Side-chain changes in a nanobody against a cyanobacterial thioredoxin

The target was thioredoxin from Oscillatoriales, a small protein that reduces disulfides through a conserved WCGPC motif. The site took in that motif, the start of the following helix and two neighbouring loops, a largely nonpolar surface with exposed stretches of backbone.

Target sequence: MTANPIDLTTESFKSEVIESTDPVLVDFFAPWCGPCRVMNPLVATIAQDYAGVLKVAKLNVDDAPAIASQYKITAIPSLLVFRNGEVIEHLPGLISQAKLKERLQSLGLAPTALV

Starting nanobody (VHH): QVQLQESGGGLVQAGGSLRLSCAASGGTDSIGMMAWFRQAPGKAREFAAGISLVLGRTDYEDSVKGRFTISRDNAKNTMYLQMNSLKPEDTAVYYCAAANAVFLGGPLKPEDVDYWGKGTQVTVSS

In silico complex, binder last:
């Protein structure tokens, strides 16, 4: 069973992110952004590794400029972690898988390991 | 690993011109923005000019606006800084810098730089 990042829109952001019962990792990106494309495999791996404990989603800043402005996205890619509708982590720029997993662990989130 | 190599520095009289080059190699797909920083003797390394590689947006420190022009040749993975009307206060080591992000506004800060070149000396005599 493969978990994939959710593609967000302006219209779905509230229900998928703000009202989520799980923490949500949101990748703010644009299709024309080179480092954003480099990060795509990492985001996909995190979606699989944290399935059931962390929702992973992507937001194209060109499609939702008001949301990007609201959360003060000044660089892309940027990863934001939401919990209970609030931002609890803001990671601007390209990040390694090891570093991202370290930051998620500091927030109390662990991969869904072998059950 | 991204590597940055500067060239084109040297000695020039005030009012003269220089063109700096920065060649990028290794893993360059991860680079979203490039910039020039400069460090005068006894001072902090400071932003001079930056360019977003896809958007083409440029930004300049106020003291160089109208005199310096940043550009890029995508085919050569090379960034340039055309420096005109040079002044003695432009004397510094000029560093090429690259970031693994695209910055949507504001100047690139040193803490946002992922890769630095070794620097090239520019000396402007009166």
């Amino acid at each position: 069973m493969t978990a994939n990042p959710i593609d967000l829109t302006t219209e779905s952001f509230k229900s998928e992110v703000i009202e989520s019962t799980d923490p949500v990792l949101v990748d703010f990106f644009a299709p024309w952004c080179g480092p954003c494309r480099v990060m795509n495999p990492l985001v996909a791996t995190i979606a699989q590794d944290y399935a059931g404990v962390l929702k992973v989603a992507k937001l194209n800043v060109d499609d939702a400029p008001a949301i990007a402005s609201q959360y003060k996205i000044t660089a892309i890619p940027s990863l934001l972690v939401f919990r209970n509708g609030e931002v609890i982590e803001h990671l601007p720029g390209l990040i390694s898988q090891a570093k991202l997993k370290e930051r998620l662990q500091s927030l109390g989130l662990a991969p869904t390991a072998l059950v | 690993q991204v590597q940055l190599q500067e060239s084109g520095g040297g000695l020039v009289q005030a009012g003269g011109s220089l063109r700096l080059s920065c060649a990028a190699s290794g893993g360059t797909d991860s680079i979203g923005m490039m910039a020039w920083f400069r460090q005068a003797p006894g001072k902090a390394r400071e932003f001079a000019a930056g360019i977003s590689l896809v958007l083409g947006r440029t930004d300049y420190e106020d003291s160089v606006k109208g005199r310096f022009t940043i550009s890029r040749d995508n085919a050569k993975n090379t960034m340039y800084l055309q420096m005109n009307s040079l002044k003695p206060e432009d004397t510094a080591v000029y560093y090429c810098a690259a970031a693994n992000a695209v910055f949507l506004g504001g100047p690139l800060k040193p803490e946002d730089v992922d890769y630095w070149g070794k620097g090239t000396q520019v000396t402007v005599s009166s």

All structures and outcomes here were computed, and none was measured. Residues are numbered sequentially along each chain, without an antibody numbering scheme.

In the starting model, the nanobody's CDR3 lay against the two target loops, with N100, V102 and L104 making backbone-to-backbone hydrogen bonds to target L94, I76 and T74, respectively. V54 and L55 of CDR2 rested on target W32, while CDR1 skimmed the surface around target P35 and V38. Each design made one change to the best design so far.

The first design carried V102A in CDR3. The valine had sat against target W32 and C33 while its backbone bonded to I76. The alanine version was predicted to bind worse, and the complex could not be modelled with confidence. Alanine can make the same backbone bond, so the likelier cost was the loss of two methyl groups covering the active site.

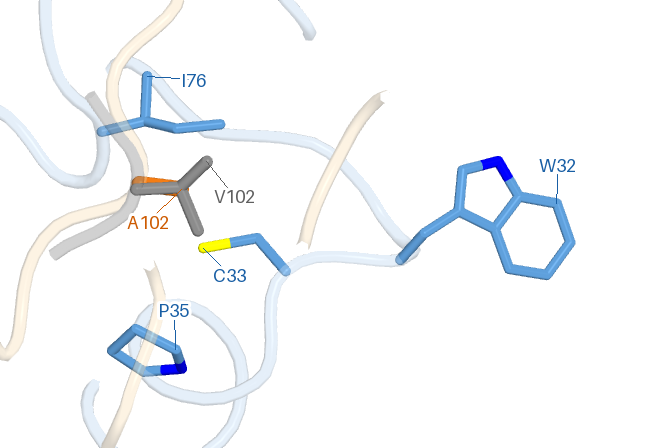
V102A beside target W32, C33, P35 and I76, with the old side chain in gray, the new one in orange and target residues in blue. Each close-up shows one of several predicted models, with close polar atoms joined by dashes; some don't hold up in repeat predictions, and the text doesn't count them.

L104K replaced the CDR3 leucine that nestled among target I73, T74 and I76 and shared a backbone hydrogen bond with T74. This design was predicted to bind far worse. No reliable arrangement of the two proteins emerged, but lysine would presumably have brought a charge into a greasy patch, giving up water for little in return.

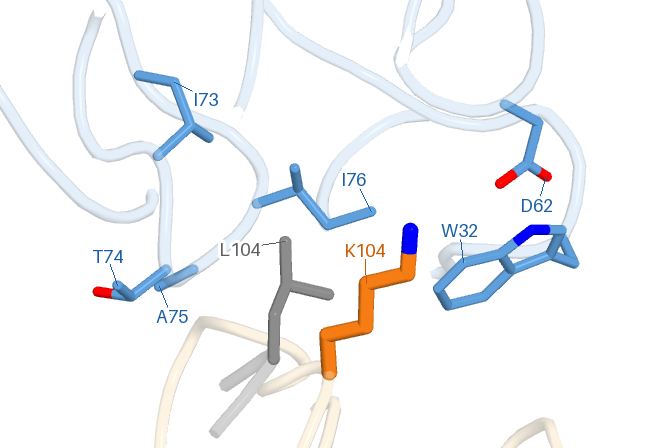
L104K with target I73, T74, A75 and I76, along with W32 and D62.

In CDR1, I31N exchanged an isoleucine that only grazed target P35 for a polar amide. The change was predicted to be damaging and left the docking uncertain. So light a contact does not explain the result, although the isoleucine may have helped to hold the nanobody's own loops in shape.

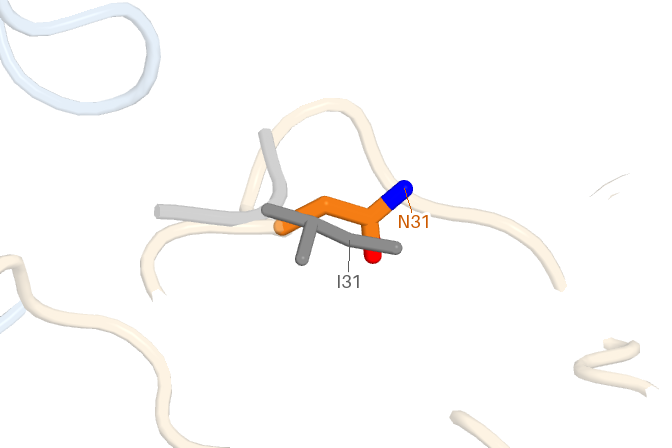
I31N in CDR1, with no target residue near enough to be drawn.

D29S removed a negative charge from CDR1, where the aspartate had brushed target G34, P35 and V38. It was predicted to be tolerated, with no real gain, so the starting sequence remained the best design so far. Serine kept the same faint contacts, which suggested that the charge mattered little at this edge of the site.

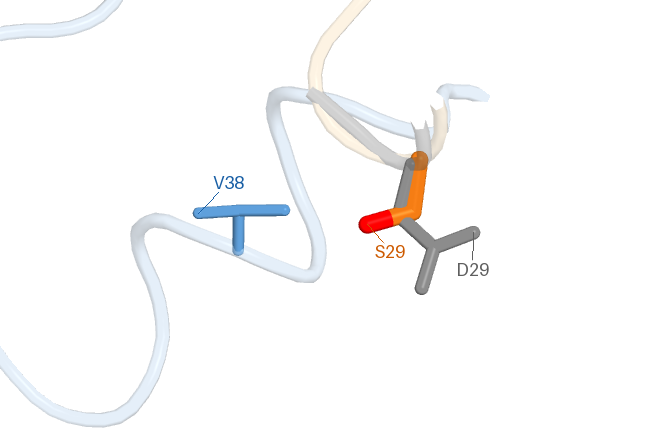
D29S next to target V38.

Next door, S30F put an aromatic ring in place of a serine that lightly touched target P35, V38 and L94. Predicted binding was worse, and the model gave no trustworthy placement for the nanobody. Those nonpolar neighbours might look inviting for phenylalanine, but the loop may have needed a small or polar residue here to sit properly.

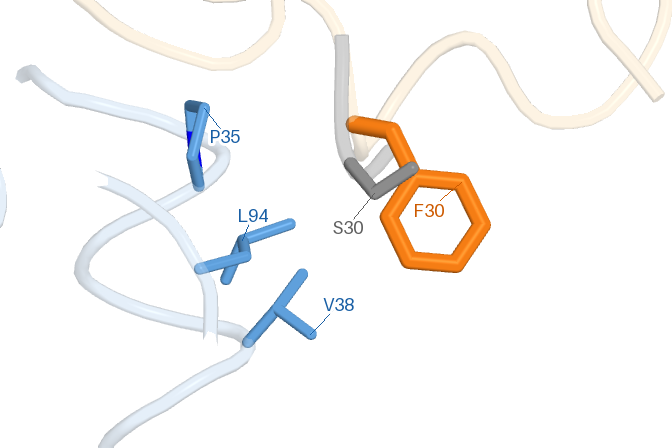
S30F among target P35, V38 and L94.

D29F placed the same ring one position earlier, replacing the aspartate at the fringe of target G34, P35 and V38. This design was predicted to bind about as well as the start and was not kept. The phenylalanine did settle against target V38, but a contact on the rim probably buried too little surface to matter.

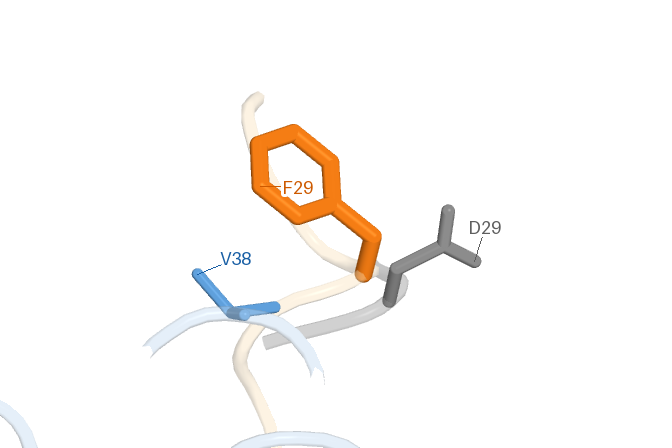
D29F alongside target V38.

V102T swapped one methyl group for a hydroxyl in the valine that covered target W32 and C33 and bonded to the backbone of I76. It was predicted to be damaging, with no dependable structure for the complex. Threonine has nearly the shape of valine, so together with the alanine result this suggested that the position needed both bulk and a fully nonpolar surface.

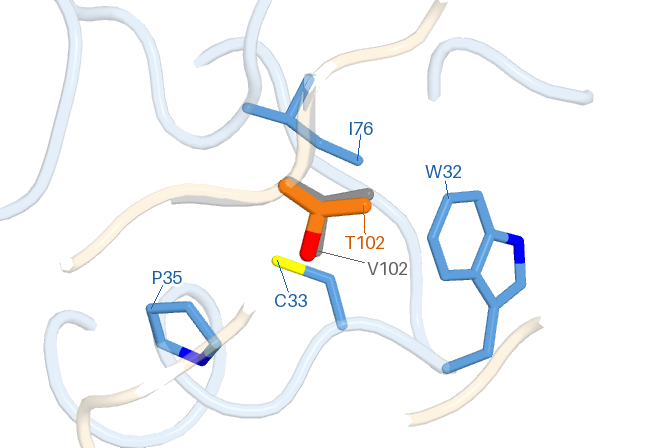
V102T with target W32, C33, P35 and I76.

D29Y introduced tyrosine where the aspartate had made its glancing contacts with target G34, P35 and V38. The change was predicted to be neutral and was also left behind. Tyrosine only skimmed target G34 and V38. With acidic, small polar and aromatic residues all faring alike, this side chain seemed to contribute little to the interface.

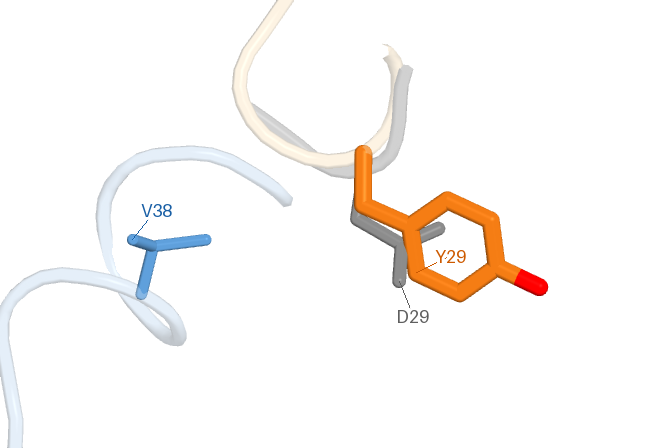
D29Y near target V38.

In CDR2, L55W enlarged the leucine that leaned on target W32. The resulting nanobody was predicted to bind worse, and its position on the target was unresolved. Two tryptophans can stack well, but only with room to align their rings, and the smaller leucine probably fitted this space more easily.

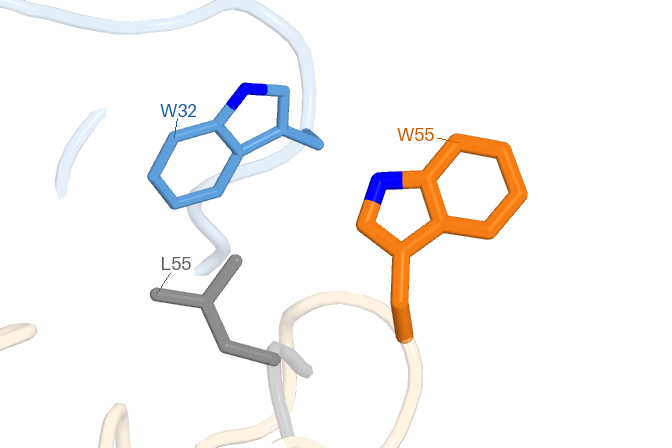
L55W and target W32.

L104Y put a phenol ring in place of the leucine lying against target I73, T74 and I76. This was predicted to be damaging, and no confident model showed where the ring would go. Since neither lysine nor tyrosine could stand in for leucine, the patch appeared to favor a compact aliphatic group, which may also have kept the backbone bond to target T74 aligned.

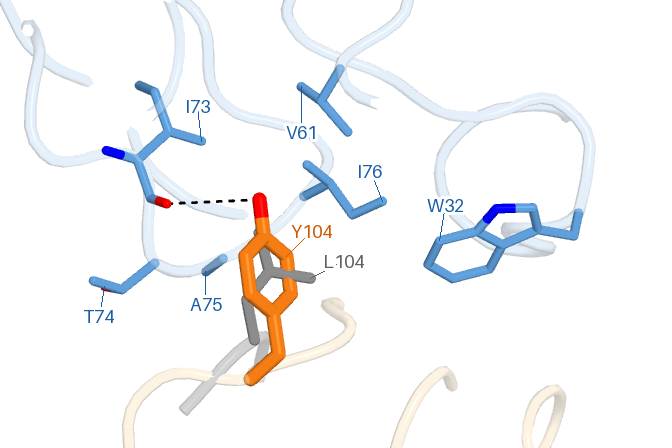
L104Y with target W32, V61, I73, T74, A75 and I76.

N100V altered the CDR3 asparagine that both rested on target L94 and hydrogen-bonded to it through the backbone. The valine design was predicted to bind worse and yielded no reliable set of contacts. Valine might seem a natural partner for a leucine, but it branches close to the main chain and may have disturbed the loop conformation that this bond required.

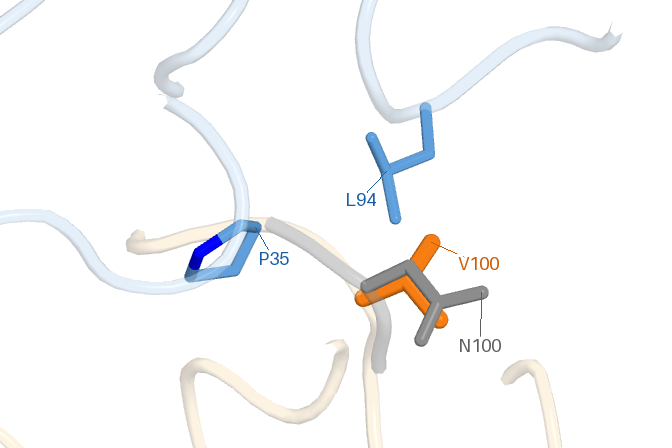
N100V beside target P35 and L94.

G32S added a side chain to the nanobody's CDR1 glycine, which had just reached target P35. Small as it was, the change was predicted to be severely damaging, and the complex could no longer be placed with confidence. Glycine fits tight spaces and adopts backbone angles that other residues resist, and either property could have mattered here. The slight target contact alone did not account for the loss.

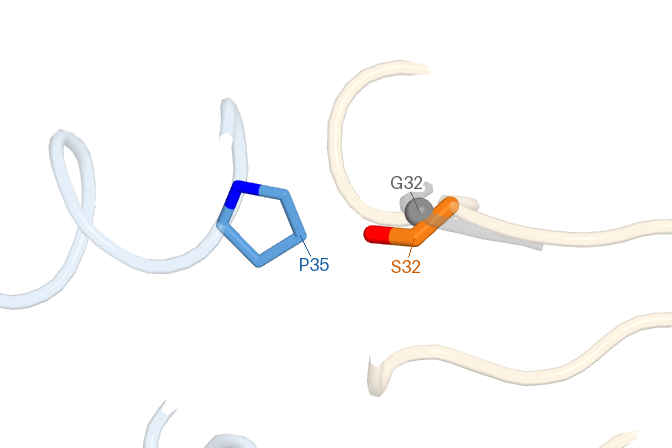
The nanobody's G32S next to target P35.

A101Y introduced a large ring at a CDR3 alanine loosely surrounded by target P35, A75, I76, P77 and G93. This design was predicted to bind far worse. There was no credible docked structure to inspect, but a broad, rigid ring probably could not fit that recess without pushing the neighbouring backbone hydrogen bonds apart.

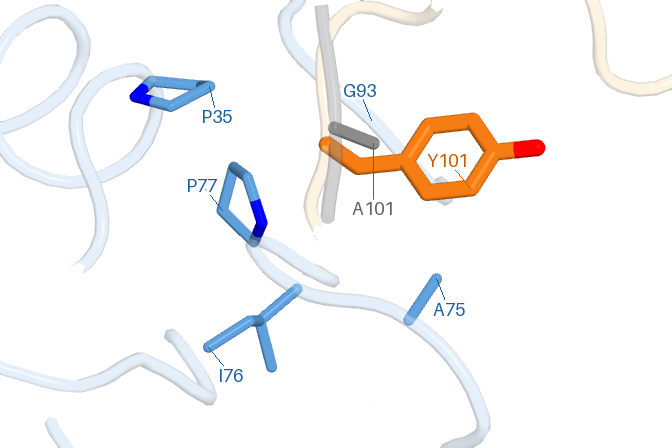
A101Y amid target P35, A75, I76, P77 and G93.

F103I replaced the CDR3 phenylalanine that lay on target A75 with a smaller, branched side chain. It was predicted to be advantageous, and this became the best design so far. Isoleucine made only light contact with target T74 and A75, so added packing did not explain the gain. Its preference for an extended backbone may have steadied the stretch between nanobody V102 and L104, both bonded to the target's main chain.

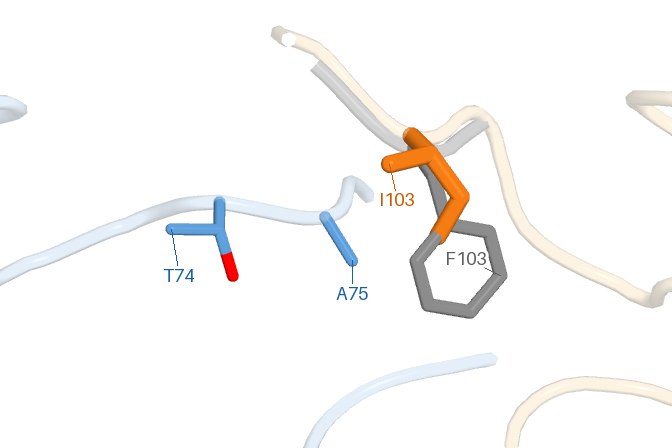
F103I beside target T74 and A75.

With I103 in place, A101M lengthened the alanine that had sat loosely among target P35, A75, I76, P77 and G93. The design was predicted to bind better, and the change was carried forward. Methionine packed against target G93. Being slender and flexible, it could presumably follow a narrow space that alanine left empty and tyrosine could not enter, although the tyrosine had been tested with F103 still present.

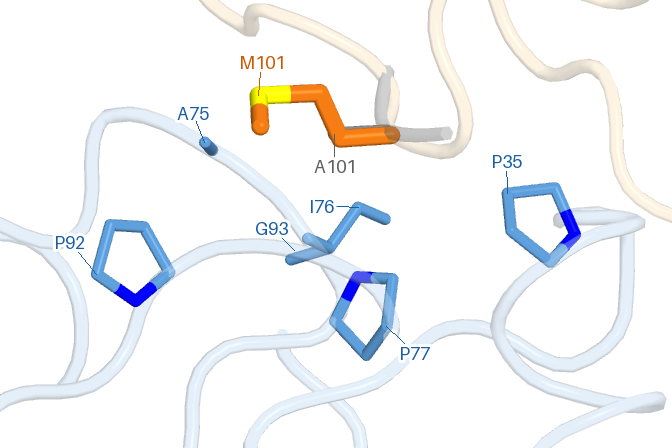
A101M with target P35, A75, I76, P77, P92 and G93.

On the design carrying I103 and M101, S30L replaced the CDR1 serine that brushed target P35, V38 and L94. It was predicted to be damaging, so the serine stayed. Leucine did make closer contact with target V38 and L94, and the contacts therefore did not explain the loss. As with phenylalanine, a larger nonpolar group may have shifted the loop or removed a useful role of the hydroxyl.

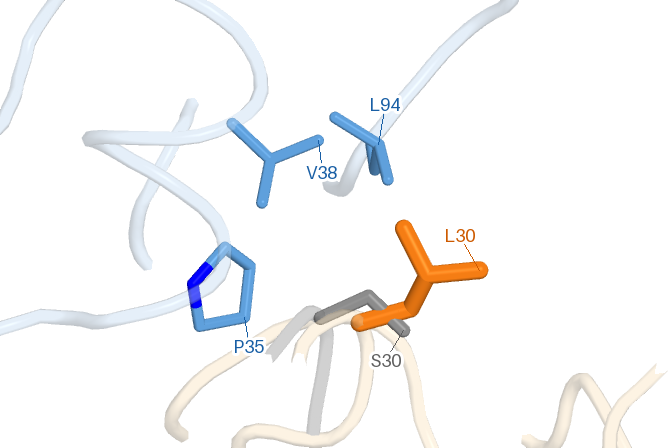
S30L alongside target P35, V38 and L94.

S52T, made on the same background, added a methyl group to a CDR2 serine that had no consistent contact with the target. The design was predicted to bind better, and the change was kept. Threonine made no lasting target contact either, so any effect was probably indirect, perhaps a firmer CDR2 presenting V54 and L55 to target W32.

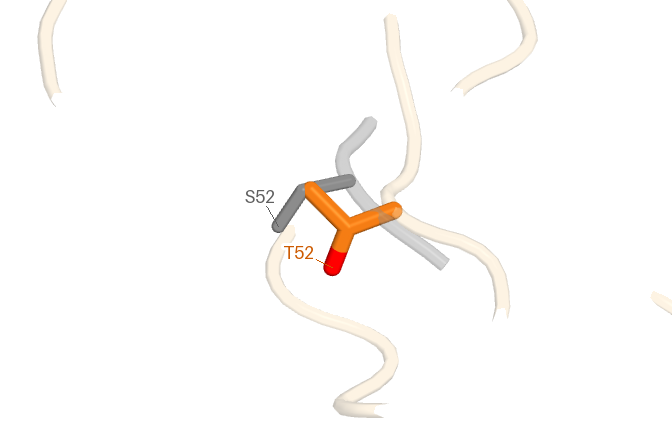
S52T in CDR2, with no target residue close enough to be shown.

The best design overall combined S52T, A101M and F103I. It was predicted to bind far better than the start, and its interface was modelled with confidence.

Final sequence: QVQLQESGGGLVQAGGSLRLSCAASGGTDSIGMMAWFRQAPGKAREFAAGITLVLGRTDYEDSVKGRFTISRDNAKNTMYLQMNSLKPEDTAVYYCAAANMVILGGPLKPEDVDYWGKGTQVTVSS

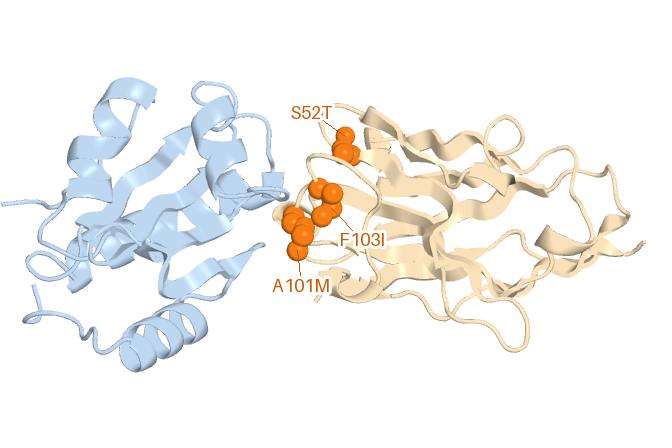
The whole final complex, with the target in pale blue, the nanobody in pale orange and the side chains from S52T, A101M and F103I as orange spheres.

For this thioredoxin, the predictions favored a CDR3 that paired its backbone with target L94, I76 and T74 and carried closely fitting side chains. On the nanobody, that meant asparagine at 100 against target L94, a flexible methionine at 101 against target G93, valine at 102 against target W32, and leucine at 104 against target I73, T74 and I76. The aliphatic V54 and L55 of CDR2 completed the cover over target W32. In supporting nanobody positions, the predictions preferred the branched I103 and T52, along with the original S30, I31 and G32, while position 29 accepted every residue tried.

The predictions argued against a positive charge or an aromatic ring at nanobody position 104, a smaller or more polar residue at 102, valine at 100, and large rings at 55 or 101. In CDR1 they disfavored bulky nonpolar groups at 30, a polar amide at 31 and even a small side chain at 32. Extra contact along the rim brought no predicted benefit, whereas a good fit in the centre, and apparently good support for the contacting loops, did.